# Mutating a nanobody against a bacterial pathogenicity locus protein

The target is a bacterial protein annotated as "Pathogenicity locus", and the sequence used here may be a single domain of it. The binding site is mostly helical, with adjoining loops, and mixes small hydrophobic side chains with polar and charged ones.

Target sequence: MKSDLLSIPGIGRTFVKDFARIGIHSISDLVGQDPSALYQSLCEVNAAEAHATSKNYLYVFRMAVYYANGGRDSTKLKWHVWKD

Starting nanobody (VHH): QVQLVESGGGMVQPGGSLRLSCAASGFTISSAGMSWVRRAPGKGPEWVSSILSHGGRILYADSVKGRFTISRDNAKNTLYLQMNSLKPEDTALYYCAKISVDDDTFTIDWGQGTQVTVSS

Predicted structure:
């Protein structure tokens, strides 16, 4: 099974599974989303199963939403540049 | 003092329905991320459904989508889980959980749980 989320640079199958757990199944589901709200959502779902969530997920979500909203600047398609 | 008291569990045949309630006190349920979590015998916690703290977004685990409905009644400070089309694999102890997240850490306040048993 292939997801269009895999088209986002740096997004592998592990992130696709985590996206699905918070209701994000496609790039179109990311359009207009708030990255901090996505991160909070994953934190809550993971915490329910006794798992912490790396802050790196927030940075990945910022990059992924940028891409979904039409961003294509290659220097911004690296999750670590989205750190605070 | 945060307290969560679950009720509404029981025994039901496959295909049946149950409605779980979680009475909350010590905080306002509408201001918190609330979840239903279940533990089947010999297994760890499995997330079932949430009303998230930000924006009240509702999420379901894939295994329960279309069959379970989470809701809350803010006037009664109570969280609900309507469970329809129940299957034997839904058998578990069901917990209401208040989940607080601060940066990359979390705190969970649990209820005592209510048992749901689905068997012929």
């Amino acid at each position: 099974m292939k997801s269009d989320l895999l088209s986002i640079p740096g997004i592998g199958r592990t992130f696709v599974k985590d996206f699905a757990r918070i209701g994000i199944h496609s790039i179109s589901d990311l359009v207009g989303q708030d990255p901090s709200a996505l991160y909070q959502s994953l934190c809550e779902v993971n915490a329910a199963e006794a798992h912490a969530t790396s802050k790196n997920y927030l940075y990945v979500f910022r990059m992924a939403v940028y891409y979904a909203n039409g961003g294509r600047d290659s220097t911004k398609l690296k999750w670590h540049v989205w750190k605070d | 003092q945060v307290q969560l008291v679950e009720s509404g569990g029981g025994m039901v045949q496959p295909g049946g329905s149950l409605r779980l309630s979680c009475a909350a006190s010590g905080f306002t349920i509408s201001s918190a991320g609330m979840s239903w979590v279940r533990r089947a015998p010999g297994k760890g916690p499995e997330w079932v459904s949430s009303i998230l703290s930000h924006g009240g977004r509702i999420l379901y685990a894939d295994s329960v989508k279309g069959r379970f409905t989470i809701s809350r009644d803010n006037a009664k400070n109570t969280l609900y889980l309507q469970m329809n089309s129940l299957k034997p694999e839904d058998t578990a102890l069901y917990y209401c959980a208040k989940i607080s997240v601060d940066d990359d850490t979390f705190t969970i306040d649990w209820g005592q749980g209510t048992q749901v048993t689905v068997s012929s």

All structures here are computed, and every verdict on binding comes from a predicted rating of the interface, not a measurement. Residues are numbered sequentially along each chain, without an antibody numbering scheme. Each design mutates the template, meaning the best nanobody so far.

## Design 1

Problem: What does the framework mutation I108V do?

Solution: Predicted binding is essentially unchanged, and the starting nanobody remains the template. Ile108 only grazes the target's Ala47, and the shorter valine does the same, so the lost methyl group appears to matter little.

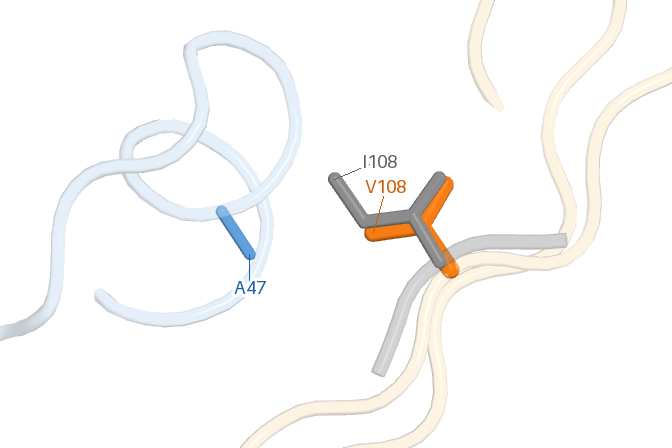
I108V beside target Ala47, with the old side chain in gray, the new one in orange and the target in blue. Here and below, any dashes link polar atoms that lie close in one sampled model; the text goes by what most predictions agree on, which may be fewer bonds.

## Design 2

Problem: How does I51E, in CDR2, fare?

Solution: It is inferior by the score and is dropped. Ile51 has no stable contact with the target, and the mutant cannot be placed reliably, so contacts do not explain the result. This position usually faces the nanobody's core, where a charge could unsettle the loop.

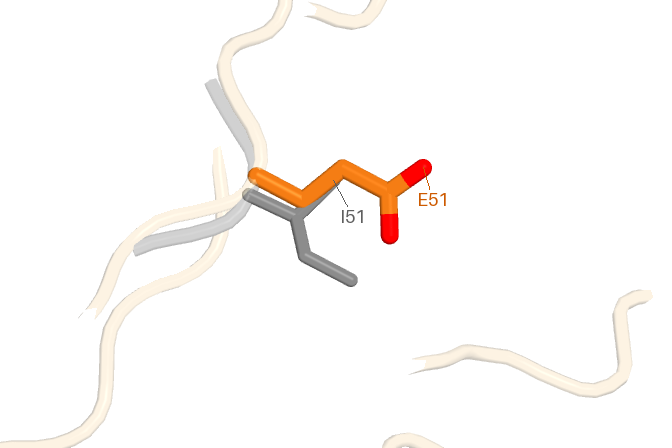
I51E, with no target residue near enough to draw.

## Design 3

Problem: What follows from R57H/L59W in CDR2?

Solution: Predicted binding is reduced, and the template stays. Its Arg57 hydrogen-bonds to the backbone of target Ile22, while its Leu59 rests against the same residue. The mutant's binding mode is uncertain. Histidine may be too short or tryptophan too bulky, but their effects cannot be separated.

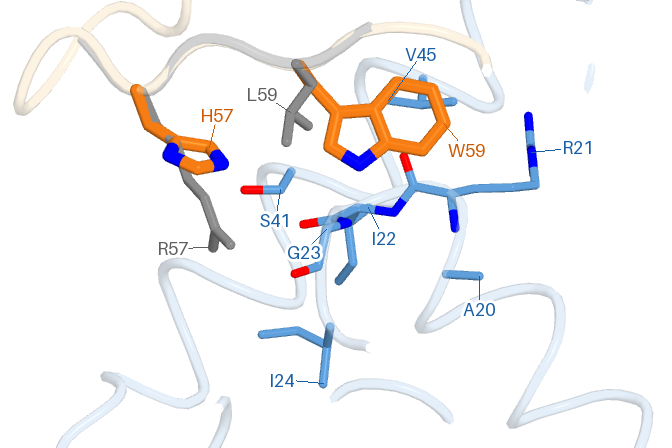
R57H/L59W overlaid on the template's pose, near target Ala20 to Ile24, Ser41 and Val45.

## Design 4

Problem: What happens with L52Q/S100E, in CDR2 and CDR3?

Solution: Predicted binding is improved, and both mutations enter the template. Leu52 lay against target Ser41 and Glu44. Gln52 still packs against that serine and now hydrogen-bonds to both, as suits an amide facing polar groups. Binder position 100 makes no lasting contact before or after. Glutamine is thus the likelier contributor, although it is not tested alone.

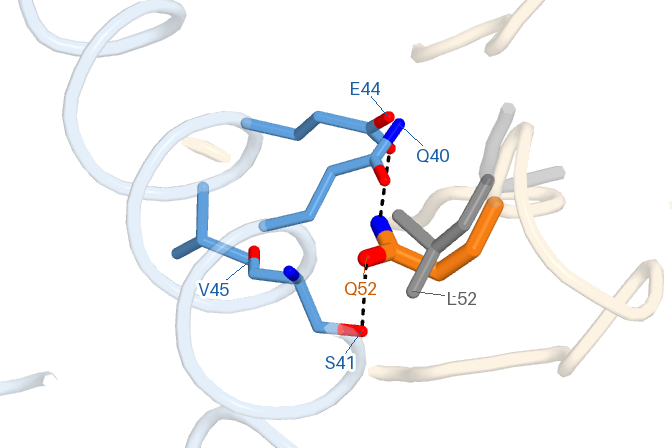
L52Q among target Gln40, Ser41, Glu44 and Val45.

## Design 5

Problem: How does L59Q/V101H, in CDR2 and CDR3, compare with the template?

Solution: It is far inferior by the score, and neither mutation is kept. The template's Leu59 packs against target Ile22, and its Val101 against target Glu44. Making both more polar may spoil that packing, though the mutant yields no dependable structure to confirm it.

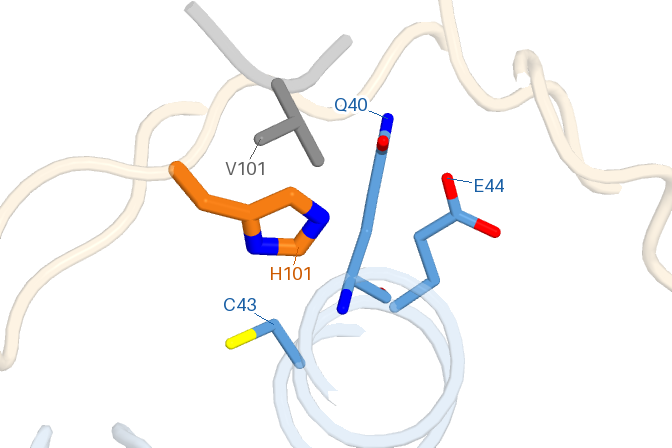
V101H near target Gln40, Cys43 and Glu44.

## Design 6

Problem: What is the effect of L59V/I108L, in CDR2 and the framework?

Solution: Predicted binding is sharply reduced, so the template stands. There, Leu59 meets target Ile22 and Ile108 sits against target Ala47. The mutant's placement is unresolved. Both replacements remain hydrophobic, which suggests that length or branching matters in at least one position.

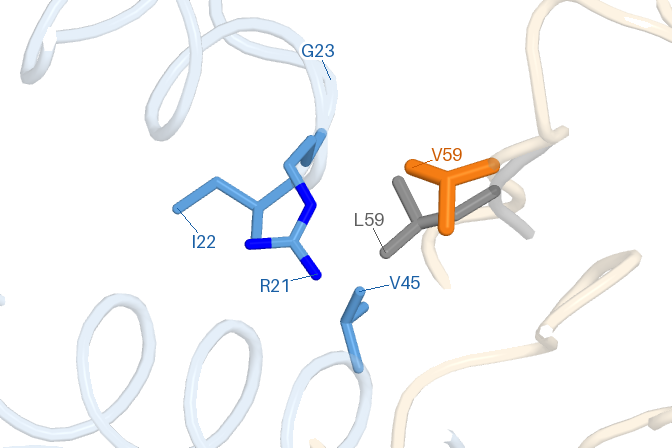
L59V near target Arg21, Ile22, Gly23 and Val45.

## Design 7

Problem: What comes of I29F/G33S/T105G, spanning CDR1 and CDR3?

Solution: This design is superior by the score and becomes the template. Gly33 only brushed target Glu44, whereas Ser33, with its added hydroxyl, hydrogen-bonds to it. Binder positions 29 and 105 have no persistent target contact in either form, and binder Arg57 loses its bond to the backbone of target Ile22. The serine's bond plausibly helps, but the other mutations could also act through loop shape.

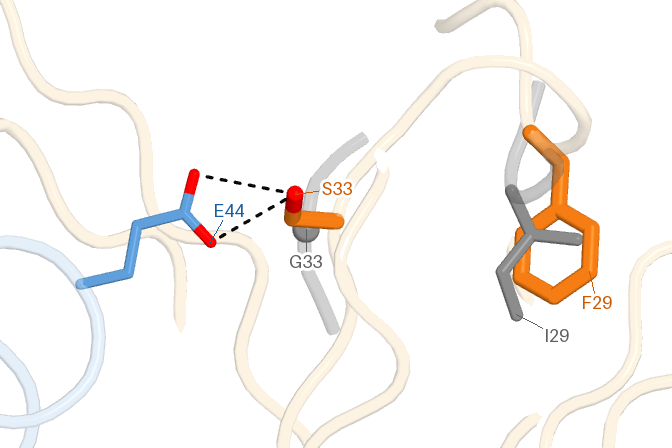
G33S and I29F, with target Glu44.

## Design 8

Problem: What does R57I do in CDR2?

Solution: It reduces predicted binding, so arginine stays. In this template Arg57 hydrogen-bonds to target Gln33, while the shorter, nonpolar isoleucine finds no regular partner. Contacts appear elsewhere: binder His54 bonds to target Ser41, binder Asp103 forms a salt bridge with target Lys55, and binder Phe106 meets target His51. Apparently these do not make up for losing arginine.

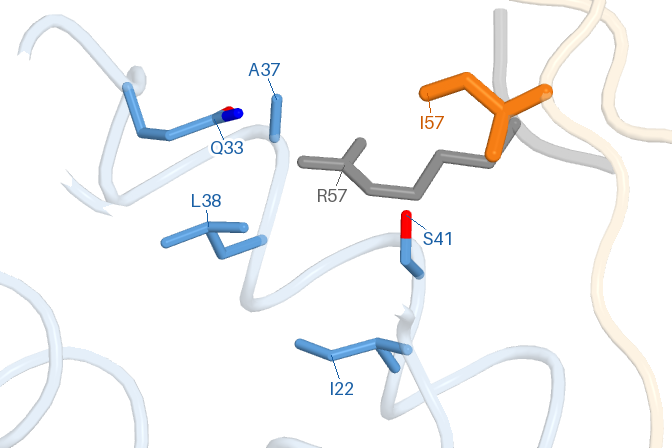
R57I with target Ile22, Gln33, Ala37, Leu38 and Ser41.

## Design 9

Problem: How does S33G/H54V, in CDR1 and CDR2, turn out?

Solution: The pair is inferior by the score and is set aside. Binder Ser33 and His54 both hydrogen-bond to target Glu44, and the histidine also lies against target Gln40. Neither glycine nor valine keeps hold of the target. Their lack of polar side chains probably explains the decline, with each one's share unknown.

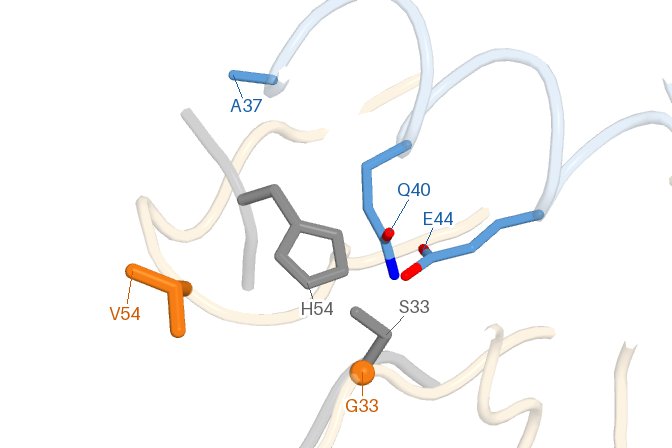
S33G/H54V near target Ala37, Gln40 and Glu44.

## Design 10

Problem: What is the result of D103S in CDR3?

Solution: Predicted binding stays about level, and the template keeps aspartate. In this template Asp103 only skims target Lys55, and serine makes no sustained contact. So marginal an interaction seems to cost little when removed.

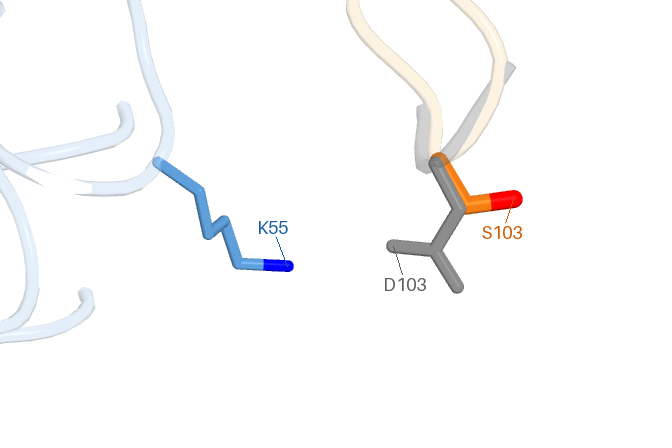
D103S beside target Lys55.

## Design 11

Problem: How does H54Y, in CDR2, fare?

Solution: Predicted binding is improved, and tyrosine joins the template. His54 packed against target Gln40 and bonded to target Glu44. Tyr54 instead hydrogen-bonds to target Asp34 and lies across the target's Ser36, Ala37 and Gln40. The gain belongs to this mutation alone, probably because the larger ring covers more helix while carrying a hydroxyl toward the acidic loop residue.

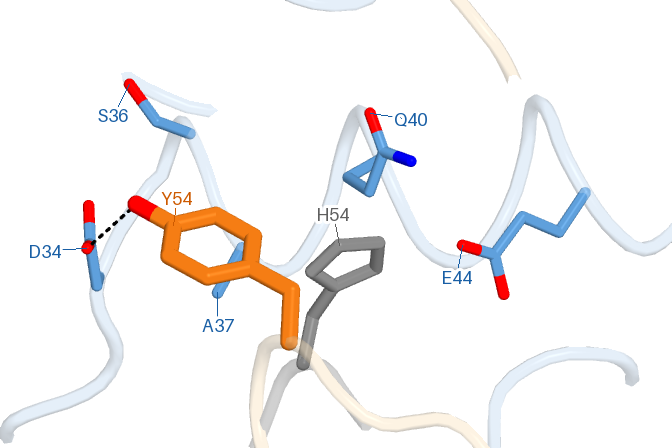
H54Y with target Asp34, Ser36, Ala37, Gln40 and Glu44.

## Design 12

Problem: What happens with Y54G at the same position?

Solution: Predicted binding is greatly reduced, and Tyr54 is retained. Glycine gives up the ring's packing and the bond to target Asp34. Nearby, binder Gln52 loses its bond to target Glu44, along with its packing and backbone bond at target Ser41, although binder Arg57 regains the backbone of target Ile22. Tyrosine may therefore also help seat its neighbor.

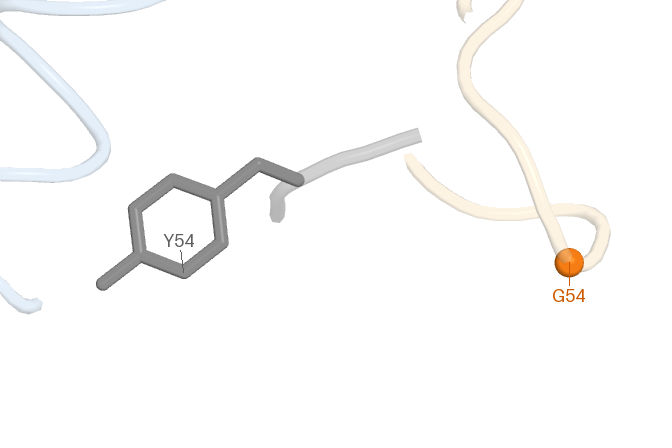
Y54G, with the template laid onto the new pose and no target residue close enough to show.

## Design 13

Problem: What does Q52E do in CDR2?

Solution: The design is far inferior by the score and is discarded. Gln52 packs against target Ser41 and Glu44 and hydrogen-bonds to both, including the serine's backbone. No trustworthy arrangement emerges for the mutant. Glutamate has nearly the same shape but lacks the amide donor and brings a negative charge toward target Glu44, a likely source of repulsion.

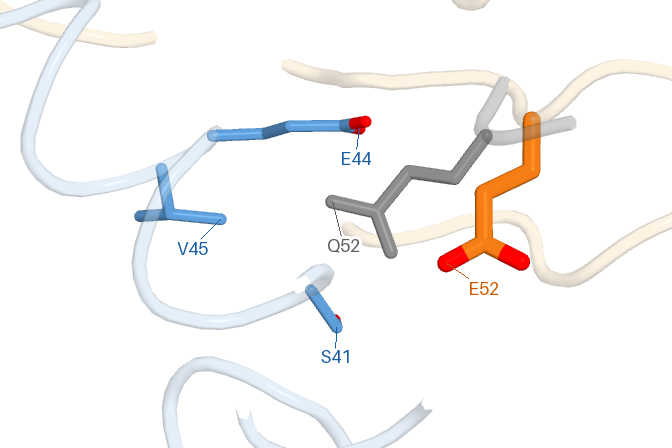
Q52E overlaid on the template's pose, near target Ser41, Glu44 and Val45.

## Design 14

Problem: What follows from Q52W/V101H, in CDR2 and CDR3?

Solution: Predicted binding is much reduced, leaving the template as it is. Trp52 packs against target Ser41 and Glu44 but makes none of glutamine's hydrogen bonds. His101 keeps valine's contacts with target Cys43 and Glu44 and adds target Gln40.

Elsewhere, binder Ser33 loses its bond to target Glu44, and binder Val37 and Tyr54 part from target Ala48 and Ser36, respectively. Binder Arg57 recovers its backbone bond to target Ile22. The added bulk seems to shift the interface, though neither mutation can be blamed alone.

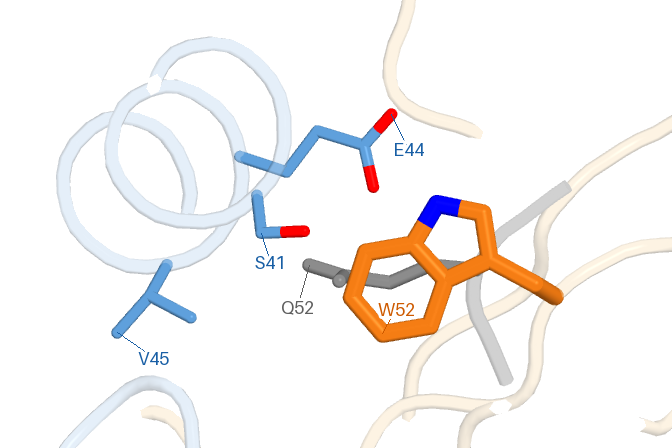
Q52W against target Ser41, Glu44 and Val45.

## Design 15

Problem: How does Q52Y/I99H/I108F, across CDR2, CDR3 and the framework, compare?

Solution: By the score it is far inferior, and nothing carries forward. Besides Gln52 and its hydrogen bonds, it replaces Ile99, which rests on target Glu44 and Ala48, and Ile108, which rests on target Ala47. The new rings may crowd the helix, but without a reliable model of the complex this is conjecture.

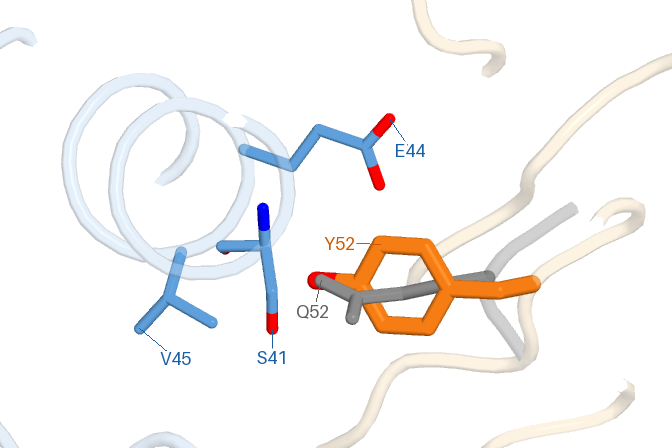
Q52Y overlaid on the template's pose, beside target Ser41, Glu44 and Val45.

## Design 16

Problem: What is the effect of S33A in CDR1?

Solution: Predicted binding is steeply reduced, so serine stays. Ser33 hydrogen-bonds to target Glu44, which alanine scarcely reaches. Binder Tyr54 also loses its packing against target Ser36 and Gln40, while binder Arg57 bonds again to the backbone of target Ile22. Since only a hydroxyl is removed, that group appears important for positioning this side of the interface.

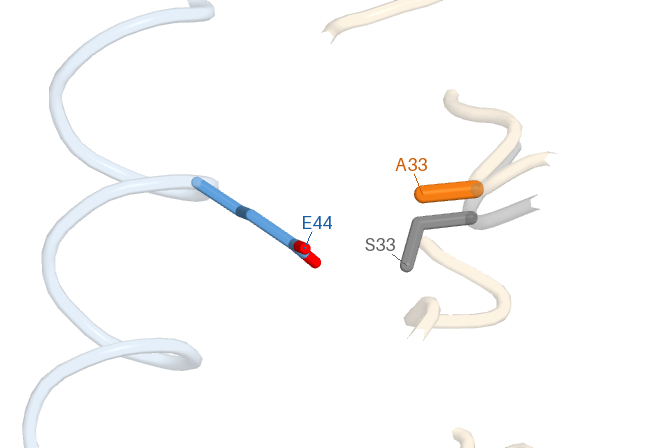
S33A beside target Glu44.

## Design 17

Problem: What comes of S31D/G55E/D103E, with a mutation in each CDR?

Solution: It is inferior by the score and is not adopted. Binder position 31 has no consistent contact either way. Gly55 grazed target Ala37, and Glu55 packs against it but puts a negative charge near target Asp34. Glu103 loses the salt bridge that this template's Asp103 makes with target Lys55, and binder Tyr54 slips off target Ser36. Repulsion and the lost contacts may each contribute.

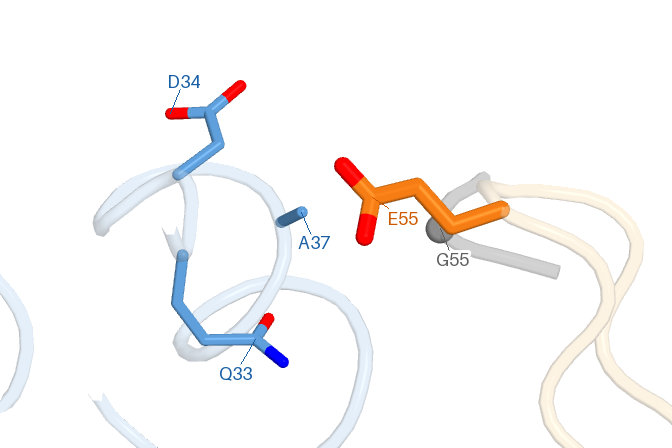
G55E near target Gln33, Asp34 and Ala37.

## The best design

Design 11 is the best overall, carrying I29F/G33S/L52Q/H54Y/S100E/T105G. Its predicted binding is greatly improved over the start, and its interface is modelled with moderate confidence.

Final sequence: QVQLVESGGGMVQPGGSLRLSCAASGFTFSSASMSWVRRAPGKGPEWVSSIQSYGGRILYADSVKGRFTISRDNAKNTLYLQMNSLKPEDTALYYCAKIEVDDDGFTIDWGQGTQVTVSS

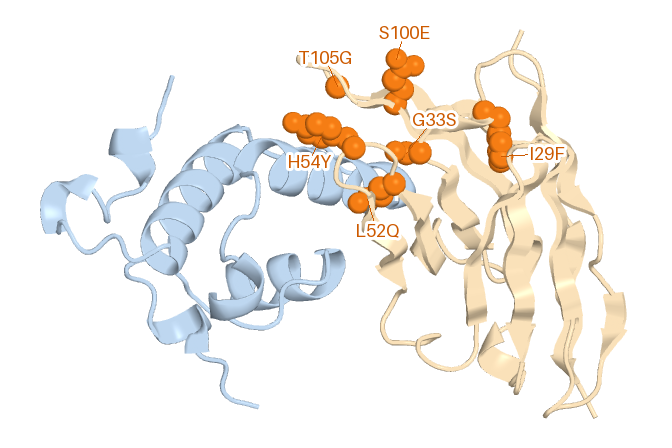
The final complex, with the target pale blue, the binder pale orange and side chains that differ from the start as orange spheres.

## What does this target want from a binder?

The predictions favor neutral hydrogen-bond donors around target Ser41 and Glu44, namely a small serine at binder position 33 and glutamine at 52. They also favor tyrosine at binder position 54, covering the helix and reaching target Asp34, and a long, polar arginine at binder position 57.

Hydrophobic packing completes the modelled interface. Binder Leu59 meets target Ile22, while binder Ile99, Val101, Phe106 and Ile108 line the target from Cys43 to Ala50. The framework's Val37, Pro45 and Trp47 cover target Val45, Ala48 and Glu49, although they, like Phe106, are never mutated. Valine at binder position 108 and serine at 103 are tolerated in the templates where they are tried.

The predictions argue against removing the hydroxyl at binder position 33 or the ring at 54, and against glutamate at 51 or 52. Less directly, because the mutations come in groups, they disfavor aromatic rings at 52, replacements at 59 and 101, and an acidic side chain at 55 beside target Asp34.